# Designing a nanobody against a BrnT family toxin

Bacterial BrnT family toxin (target): MIPGFEWNEEKARTNLKKHGVSFTEAATVFDDPYSLIMDDPKHSFGEARFIILGYSAVNRLLLVVHCDRGATILIVSARGATPFERRYYERGF

Starting nanobody (binder), numbered sequentially along the chain: QVQLVESGGGLVQAGGSLRLSCAASGYTSGIYQMGWFRQAPGKEREGVAAMIYRINLPLYADSVKGRFTISRDKGKNTVYLQMDSLKPEDTATYYCAAVYVDEDYELKLQWGQGTQVTVSS

Modelled complex:
């Protein structure tokens, strides 16, 4: 576990198999000073969910779904960015 | 499916004003950004103004700062562009655009069909 983050270990394992992204790497996205944080109220079933789009410590552009737990951030899923998401991150609108 | 509807374009003399509006339908949550682009004949499409919804932050191109004002309706996915002190070089087709998050957590871009603004000298 990385300080400040939590996740379900089974979900981390299936996410790694499906998307090739560990939740350990996903947590490093939160250190990208240029990351974009987006609310997702339509998908916020029960607990508020957010999306962060940013570079990991190993220079991959990732989209990470997470919940704010106050003292920690719950990582729900992580994947590589789509071509549009990369263009948006790099150039904006 | 998501649709953007622009209105408020037209013909105006230099120094005049117009107010554009853009209403979003089919997606009332998950919008990250809405804004305005313009394209004059023979020119590339350029950004004019945008609103970052999460922090209610307006952004402007240098060419329109001080003359144009973007605003939004509270609780609605509608943005407005108040255009004052219009110049002939503002003549263009104005397009509304929105960046939103879809059901699969993907960012998408939607364009309106455009509204013509013509500023005569």
């Amino acid at each position: 576990m990385i300080p400040g983050f939590e996740w379900n270990e089974e979900k981390a394992r299936t996410n790694l198999k499906k998307h090739g992204v560990s939740f350990t790497e996903a947590a490093t996205v939160f250190d990208d000073p240029y990351s974009l944080i987006m609310d997702d109220p339509k998908h916020s079933f029960g607990e508020a969910r957010f999306i962060i789009l940013g570079y990991s410590a190993v220079n991959r552009l990732l989209l990470v779904v997470h919940c704010d737990r106050g003292a920690t951030i719950l990582i729900v899923s992580a994947r590589g960015a789509t071509p549009f998401e990369r263009r948006y991150y790099e150039r904006g609108f | 499916q998501v649709q953007l509807v622009e209105s408020g374009g037209g013909l105006v003399q230099a120094g005049g004003s117009l107010r554009l509006s853009c209403a979003a339908s089919g997606y009332t949550s998950g919008i990250y950004q809405m804004g305005w682009f313009r394209q004059a004949p023979g020119k590339e499409r350029e950004g004019v103004a945008a609103m970052i919804y999460r922090i209610n932050l307006p952004l402007y191109a240098d060419s329109v700062k001080g003359r144009f004002t973007i605003s939004r309706d509270k609780g609605k996915n509608t943005v407005y562009l108040q255009m004052d002190s219009l110049k002939p070089e503002d003549t263009a087709t104005y397009y509304c655009a929105a960046v939103y998050v879809d059901e699969d957590y993907e960012l998408k871009l939607q364009w309106g069909q455009g509204t013509q603004v013509t500023v005569s000298s």

All structures and binding outcomes here are computed predictions, not measurements.

## CDR3 and the target's helix and strands

L109Y changes a binder CDR3 leucine that lies against target F84 and F93. The variant looks like a far worse binder in prediction than the reference, the best design so far, which here is the starting nanobody. No reliable pose emerges, perhaps because tyrosine is too bulky or polar beside these rings.

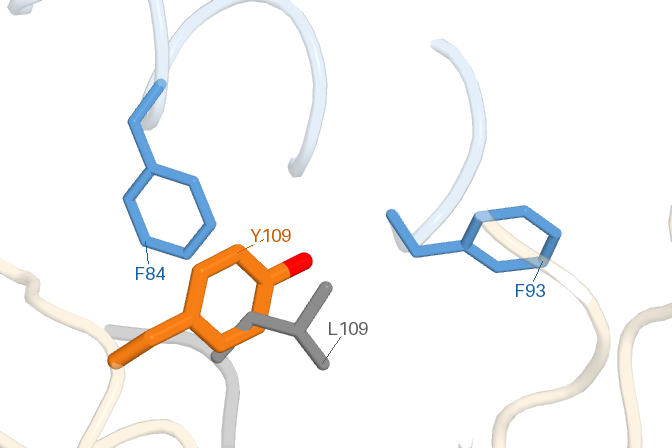
L109Y near target F84 and F93, with the old side chain gray, the new one orange and target residues blue. These views use one predicted model apiece and draw its polar contacts as dashes; the discussion ignores those that don't recur across predictions.

Y105N+L107F alters two CDR3 residues. Binder Y105 touches target D40, H43, I51 and V65 and hydrogen-bonds to R49, while binder L107 meets target M38, F84, E85 and Y88. The change is predicted to help binding, and the variant becomes the reference.

N105 hydrogen-bonds to target D40 and keeps I51, and F107 trades target M38 for L53 and L63. Backbone hydrogen bonds persist from binder 105 to target R79 and from binder 107 to target E85. The ring may fill a hydrophobic hollow better, though either mutation could drive the gain.

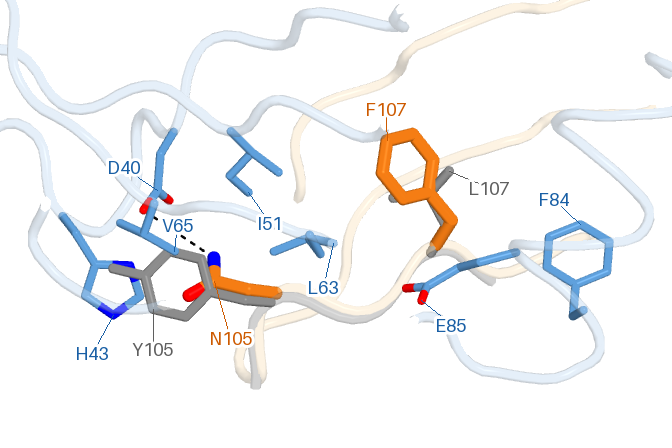
Y105N+L107F with target D40, I51, L63, F84 and E85.

Y32W+F107I replaces that ring along with binder Y32, a CDR1 residue resting on target L36, M38 and Y88. Binding is expected to fall sharply. W32 hydrogen-bonds to target Y88 but leaves L36, and I107 gains target M38 and I51 but loses L53 and Y88. Both sites may fit less well, but their effects cannot be separated.

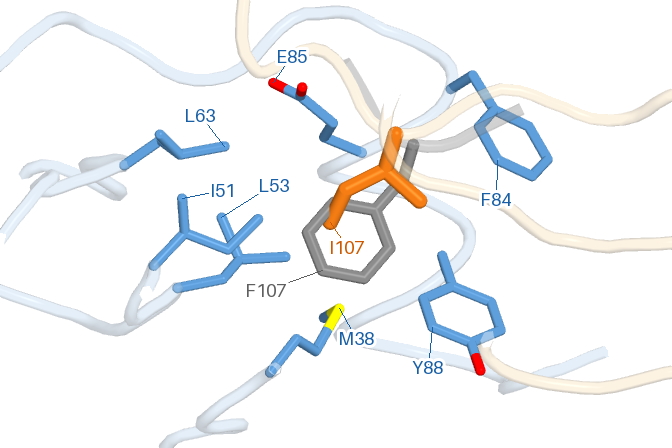
F107I with target M38, I51, L53, L63 and Y88.

## Around target F93 and M38

A50V+V101L enlarges binder A50, which sits against target F93 from CDR2, and binder V101, which touches target M38 from CDR3. The variant looks like a much weaker predicted binder than the reference. The model finds no convincing pose, possibly because one or both sites lack room.

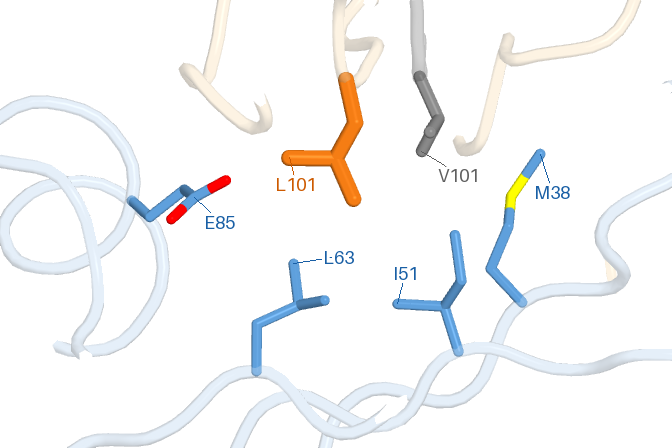
V101L overlaid on the earlier pose, near target M38 and I51.

Q33K+V99S targets two binder residues around target Y88 and F93: Q33 hydrogen-bonds to the first and touches the second, and V99 lies against both. The change badly hurts predicted binding, and the pose becomes uncertain. A positive charge and a lost hydrophobic side chain could each be costly beside these aromatic rings.

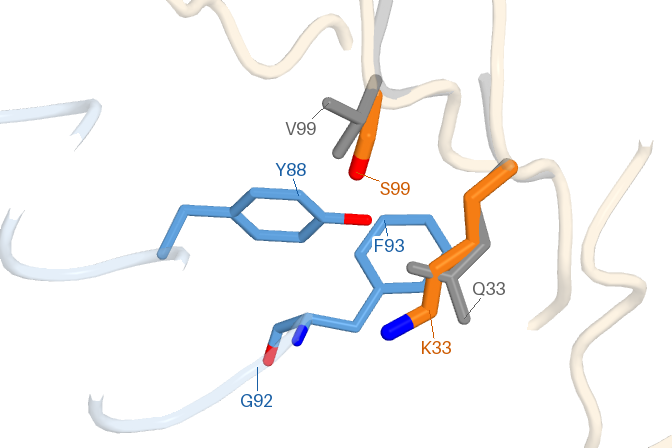
Q33K+V99S overlaid on the earlier pose, near target Y88 and F93.

S29D+G35S alters binder S29 and G35, which only graze target K42 and F93, respectively. The model expects binding to drop steeply and yields no trustworthy complex. Such faint contacts do not explain the loss, although a serine might crowd the nanobody's own fold where the glycine was.

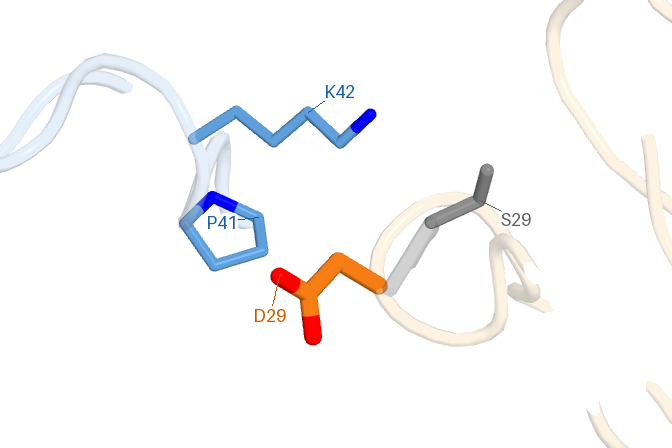
S29D overlaid on the earlier pose, near target P41 and K42.

Q33E swaps the binder amide that contacts target Y88 and F93 for an acid of similar shape. In the model, this variant looks far worse than the reference. With no dependable pose, the cause is unclear, though the added charge may be poorly accommodated in this background.

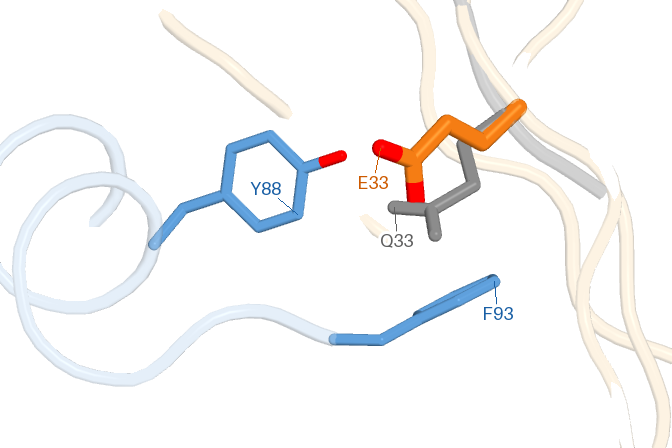
Q33E overlaid on the earlier pose, near target Y88 and F93.

## CDR1 and the target's D40–K42 loop

G30Y+I31T changes two binder residues that merely brush target M38. The change is predicted to hurt binding. Y30 lies along target D40, P41 and K42 and hydrogen-bonds to the K42 backbone, while T31 stays marginal. These added contacts do not account for the decline, which might reflect losing a flexible glycine or the isoleucine.

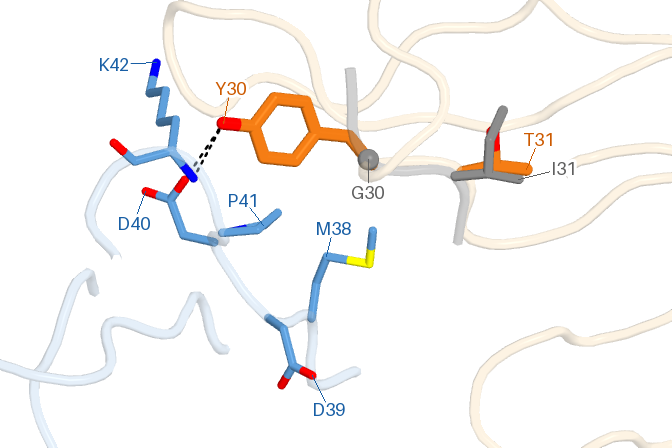
G30Y+I31T with target M38, D40, P41 and K42.

Q33E+N105H combines the acid beside target Y88 and F93 with a replacement for binder N105, which hydrogen-bonds to target D40 and touches I51. The model expects binding to rise, and both mutations enter the reference.

E33 keeps the glutamine's contacts. H105 retains the bonds to target D40 and R79 and the contact with I51, and also reaches V65. Elsewhere, binder R54 forms a salt bridge with target D39. Since Q33E alone fares so poorly, histidine seems to make the difference, perhaps by offering both a polar nitrogen and a ring for packing. N105H is not tested without E33.

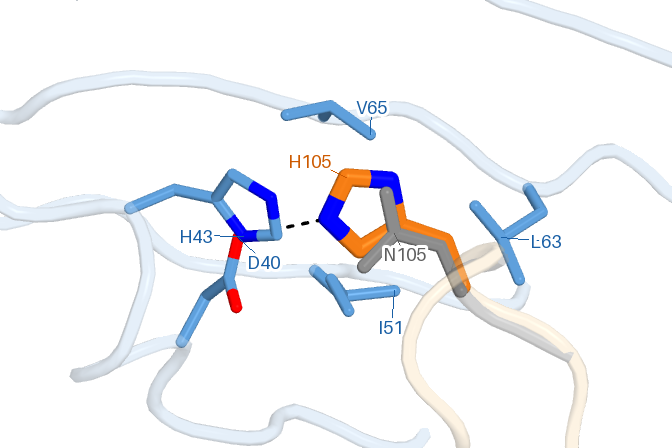
N105H with target D40, H43, I51 and V65.

M34A shortens a binder methionine that scarcely reaches target F93. The variant looks like a better predicted binder and becomes the reference. A34 is just as peripheral, but binder V101 now also touches target I51. This position usually points into a nanobody's core, so the benefit may come indirectly from a shift in the loops.

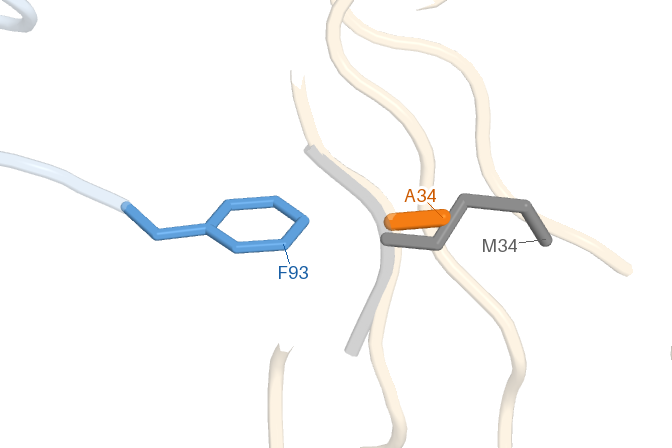
M34A near target F93.

S29T adds a methyl group to a binder serine now in faint contact with target P41. The change is about neutral for predicted binding, so the reference keeps S29. T29 rests on target D40, a contact at the rim that apparently adds little.

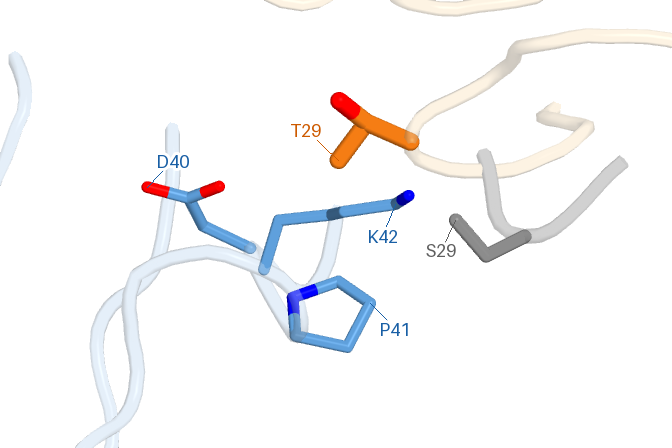
S29T near target D40, P41 and K42, with the old binder overlaid on the new pose.

## The aromatic face at target Y88

E33R+F107L reverses the charge of binder E33, the hydrogen-bond partner of target Y88, and shrinks binder F107, which contacts target L53, L63, F84, E85 and Y88. Binding is expected to fall a long way, and no pose is well supported. Leucine is compatible with the starting pose, which casts suspicion on arginine, but neither mutation is isolated.

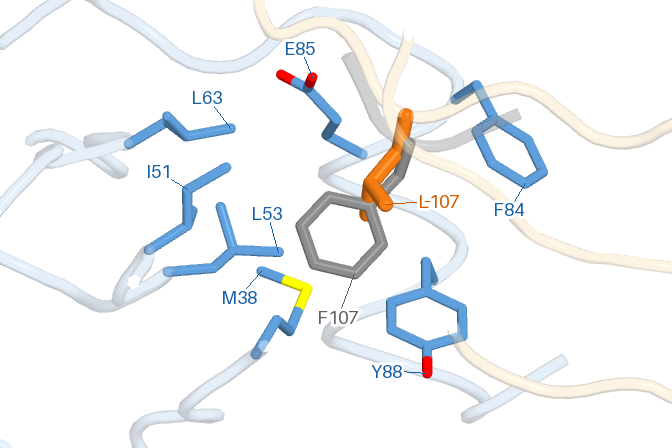
F107L with target L53, L63, F84, E85 and Y88.

I31N+E33L makes binder I31, on the fringe of target M38, polar, and binder E33, beside target Y88 and F93, hydrophobic. The variant looks much poorer than the reference in prediction and has no clear docking position. Leucine cannot hydrogen-bond to target Y88, a plausible cost, though N31 may contribute.

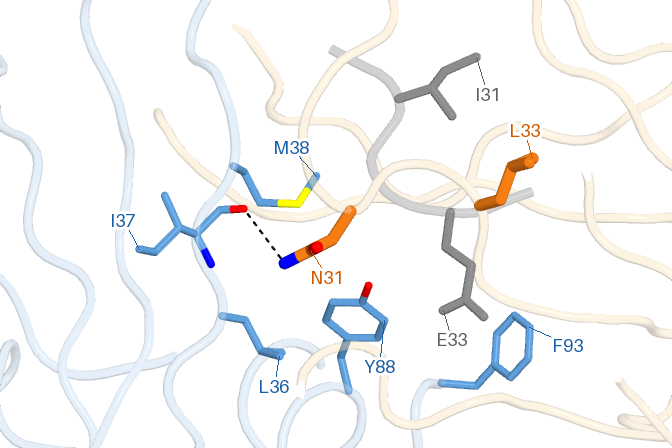
I31N+E33L with target M38, Y88 and F93.

## Binder position 32 and the target's L36–M38 strand

Y32F+V101T removes a hydroxyl from binder Y32, which covers target L36, M38 and Y88, and adds one at binder V101, which meets target M38 and I51. The change hurts predicted binding. Both residues keep their partners, so the contacts offer no explanation. A polar threonine may be unwelcome against hydrophobic side chains, or the tyrosine hydroxyl may matter.

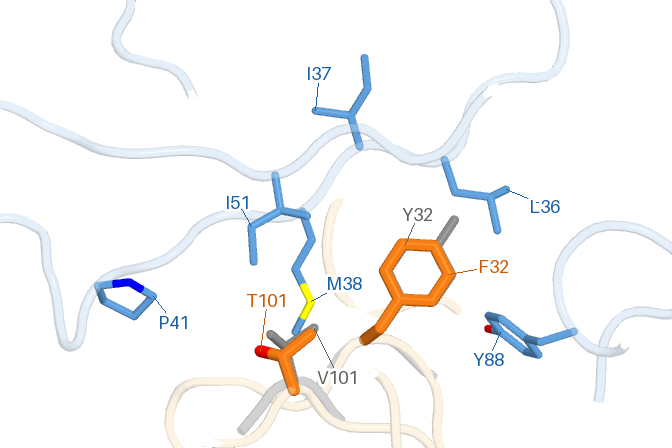
Y32F+V101T with target L36, M38, I51 and Y88.

S29R+Y32K puts positive charges at binder S29, barely within reach of target P41, and binder Y32, on target L36, M38 and Y88. The model expects a large fall in binding. R29 stays peripheral. K32 keeps target M38 and hydrogen-bonds to the D39 backbone but gives up L36 and Y88, and binder V101 loses target M38. Thinner hydrophobic packing is a likely contributor.

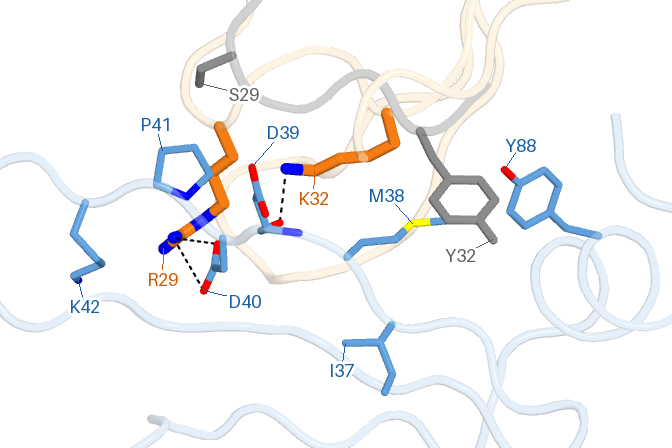
S29R+Y32K with target M38, D39, P41, K42 and Y88.

Y32W+A97S enlarges the same binder tyrosine and adds a hydroxyl to binder A97, which touches target F93. The variant looks like a far worse predicted binder than the reference. W32 exchanges target Y88 for I51, and S97 has no stable contact. Binder E33, F37 and A50 all lose target F93, while binder I52 picks it up and E33 pairs with target R91. Either mutation might disturb the seat for F93.

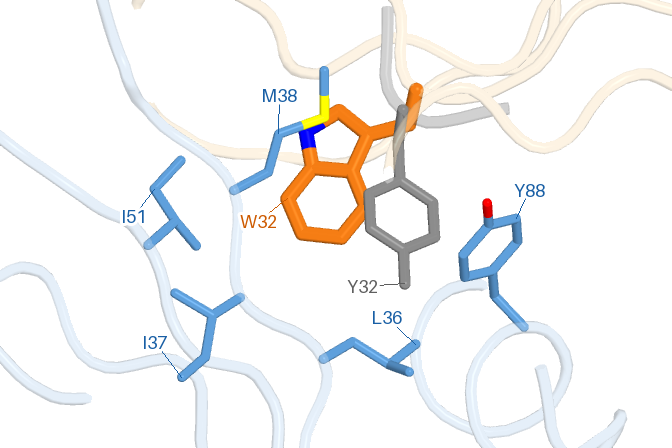
Y32W with target L36, M38, I51 and Y88.

Y32G strips away the binder ring that spans target L36, M38 and Y88. The change is predicted to hurt binding. G32 only skims target M38, and although binder F107 now touches that methionine, it apparently cannot make up for the missing tyrosine.

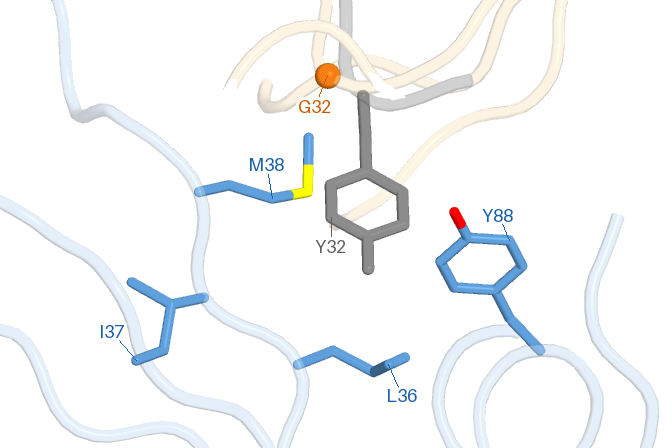
Y32G with target L36, M38 and Y88.

## The resulting interface

The best design overall carries Q33E+M34A+Y105H+L107F relative to the start. It is predicted to bind far better than the starting nanobody, with a confidently modelled interface.

Final sequence: QVQLVESGGGLVQAGGSLRLSCAASGYTSGIYEAGWFRQAPGKEREGVAAMIYRINLPLYADSVKGRFTISRDKGKNTVYLQMDSLKPEDTATYYCAAVYVDEDHEFKLQWGQGTQVTVSS

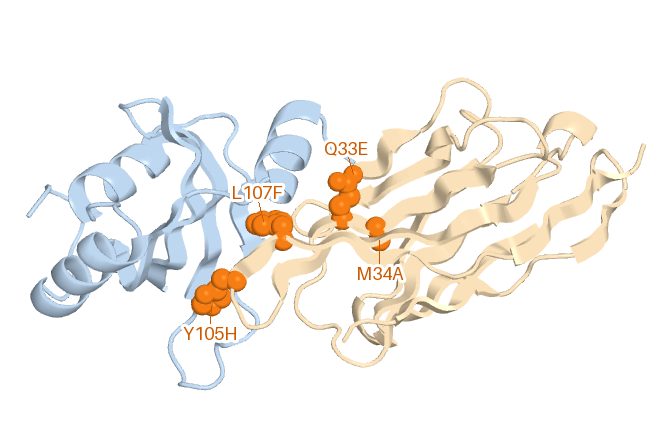
The final complex, with the target pale blue, the binder pale orange and side chains that differ from the start as orange spheres.

The predictions favor a close hydrophobic fit with a few polar anchors. In CDR3, binder F107 fills the space among target L53, L63, F84 and Y88 and keeps a backbone bond to E85. Binder H105 hydrogen-bonds to target D40 and, through the backbone, R79, while packing against I51 and V65. Compact hydrophobic residues suit binder 99, 101 and 109. Binder F37, A50, A97 and V99 surround target F93.

In CDR1, the predictions favor Y32 across target L36, M38 and Y88, a small residue at 34, and a hydrogen-bond partner for target Y88 at 33. Glutamine serves there alongside Y105 or N105, and glutamate only alongside H105. Binder R54 supplies a salt bridge to target D39.

The predictions disfavor replacing binder Y32 or enlarging L109 to tyrosine. On the less certain evidence of paired mutations, they also disfavor a basic or aliphatic residue at binder 33, an aliphatic one at 107, and added bulk or hydroxyls at the small hydrophobic positions. Extra contacts from binder 29 or 30 to the target's D40–K42 loop bring no predicted gain in these variants.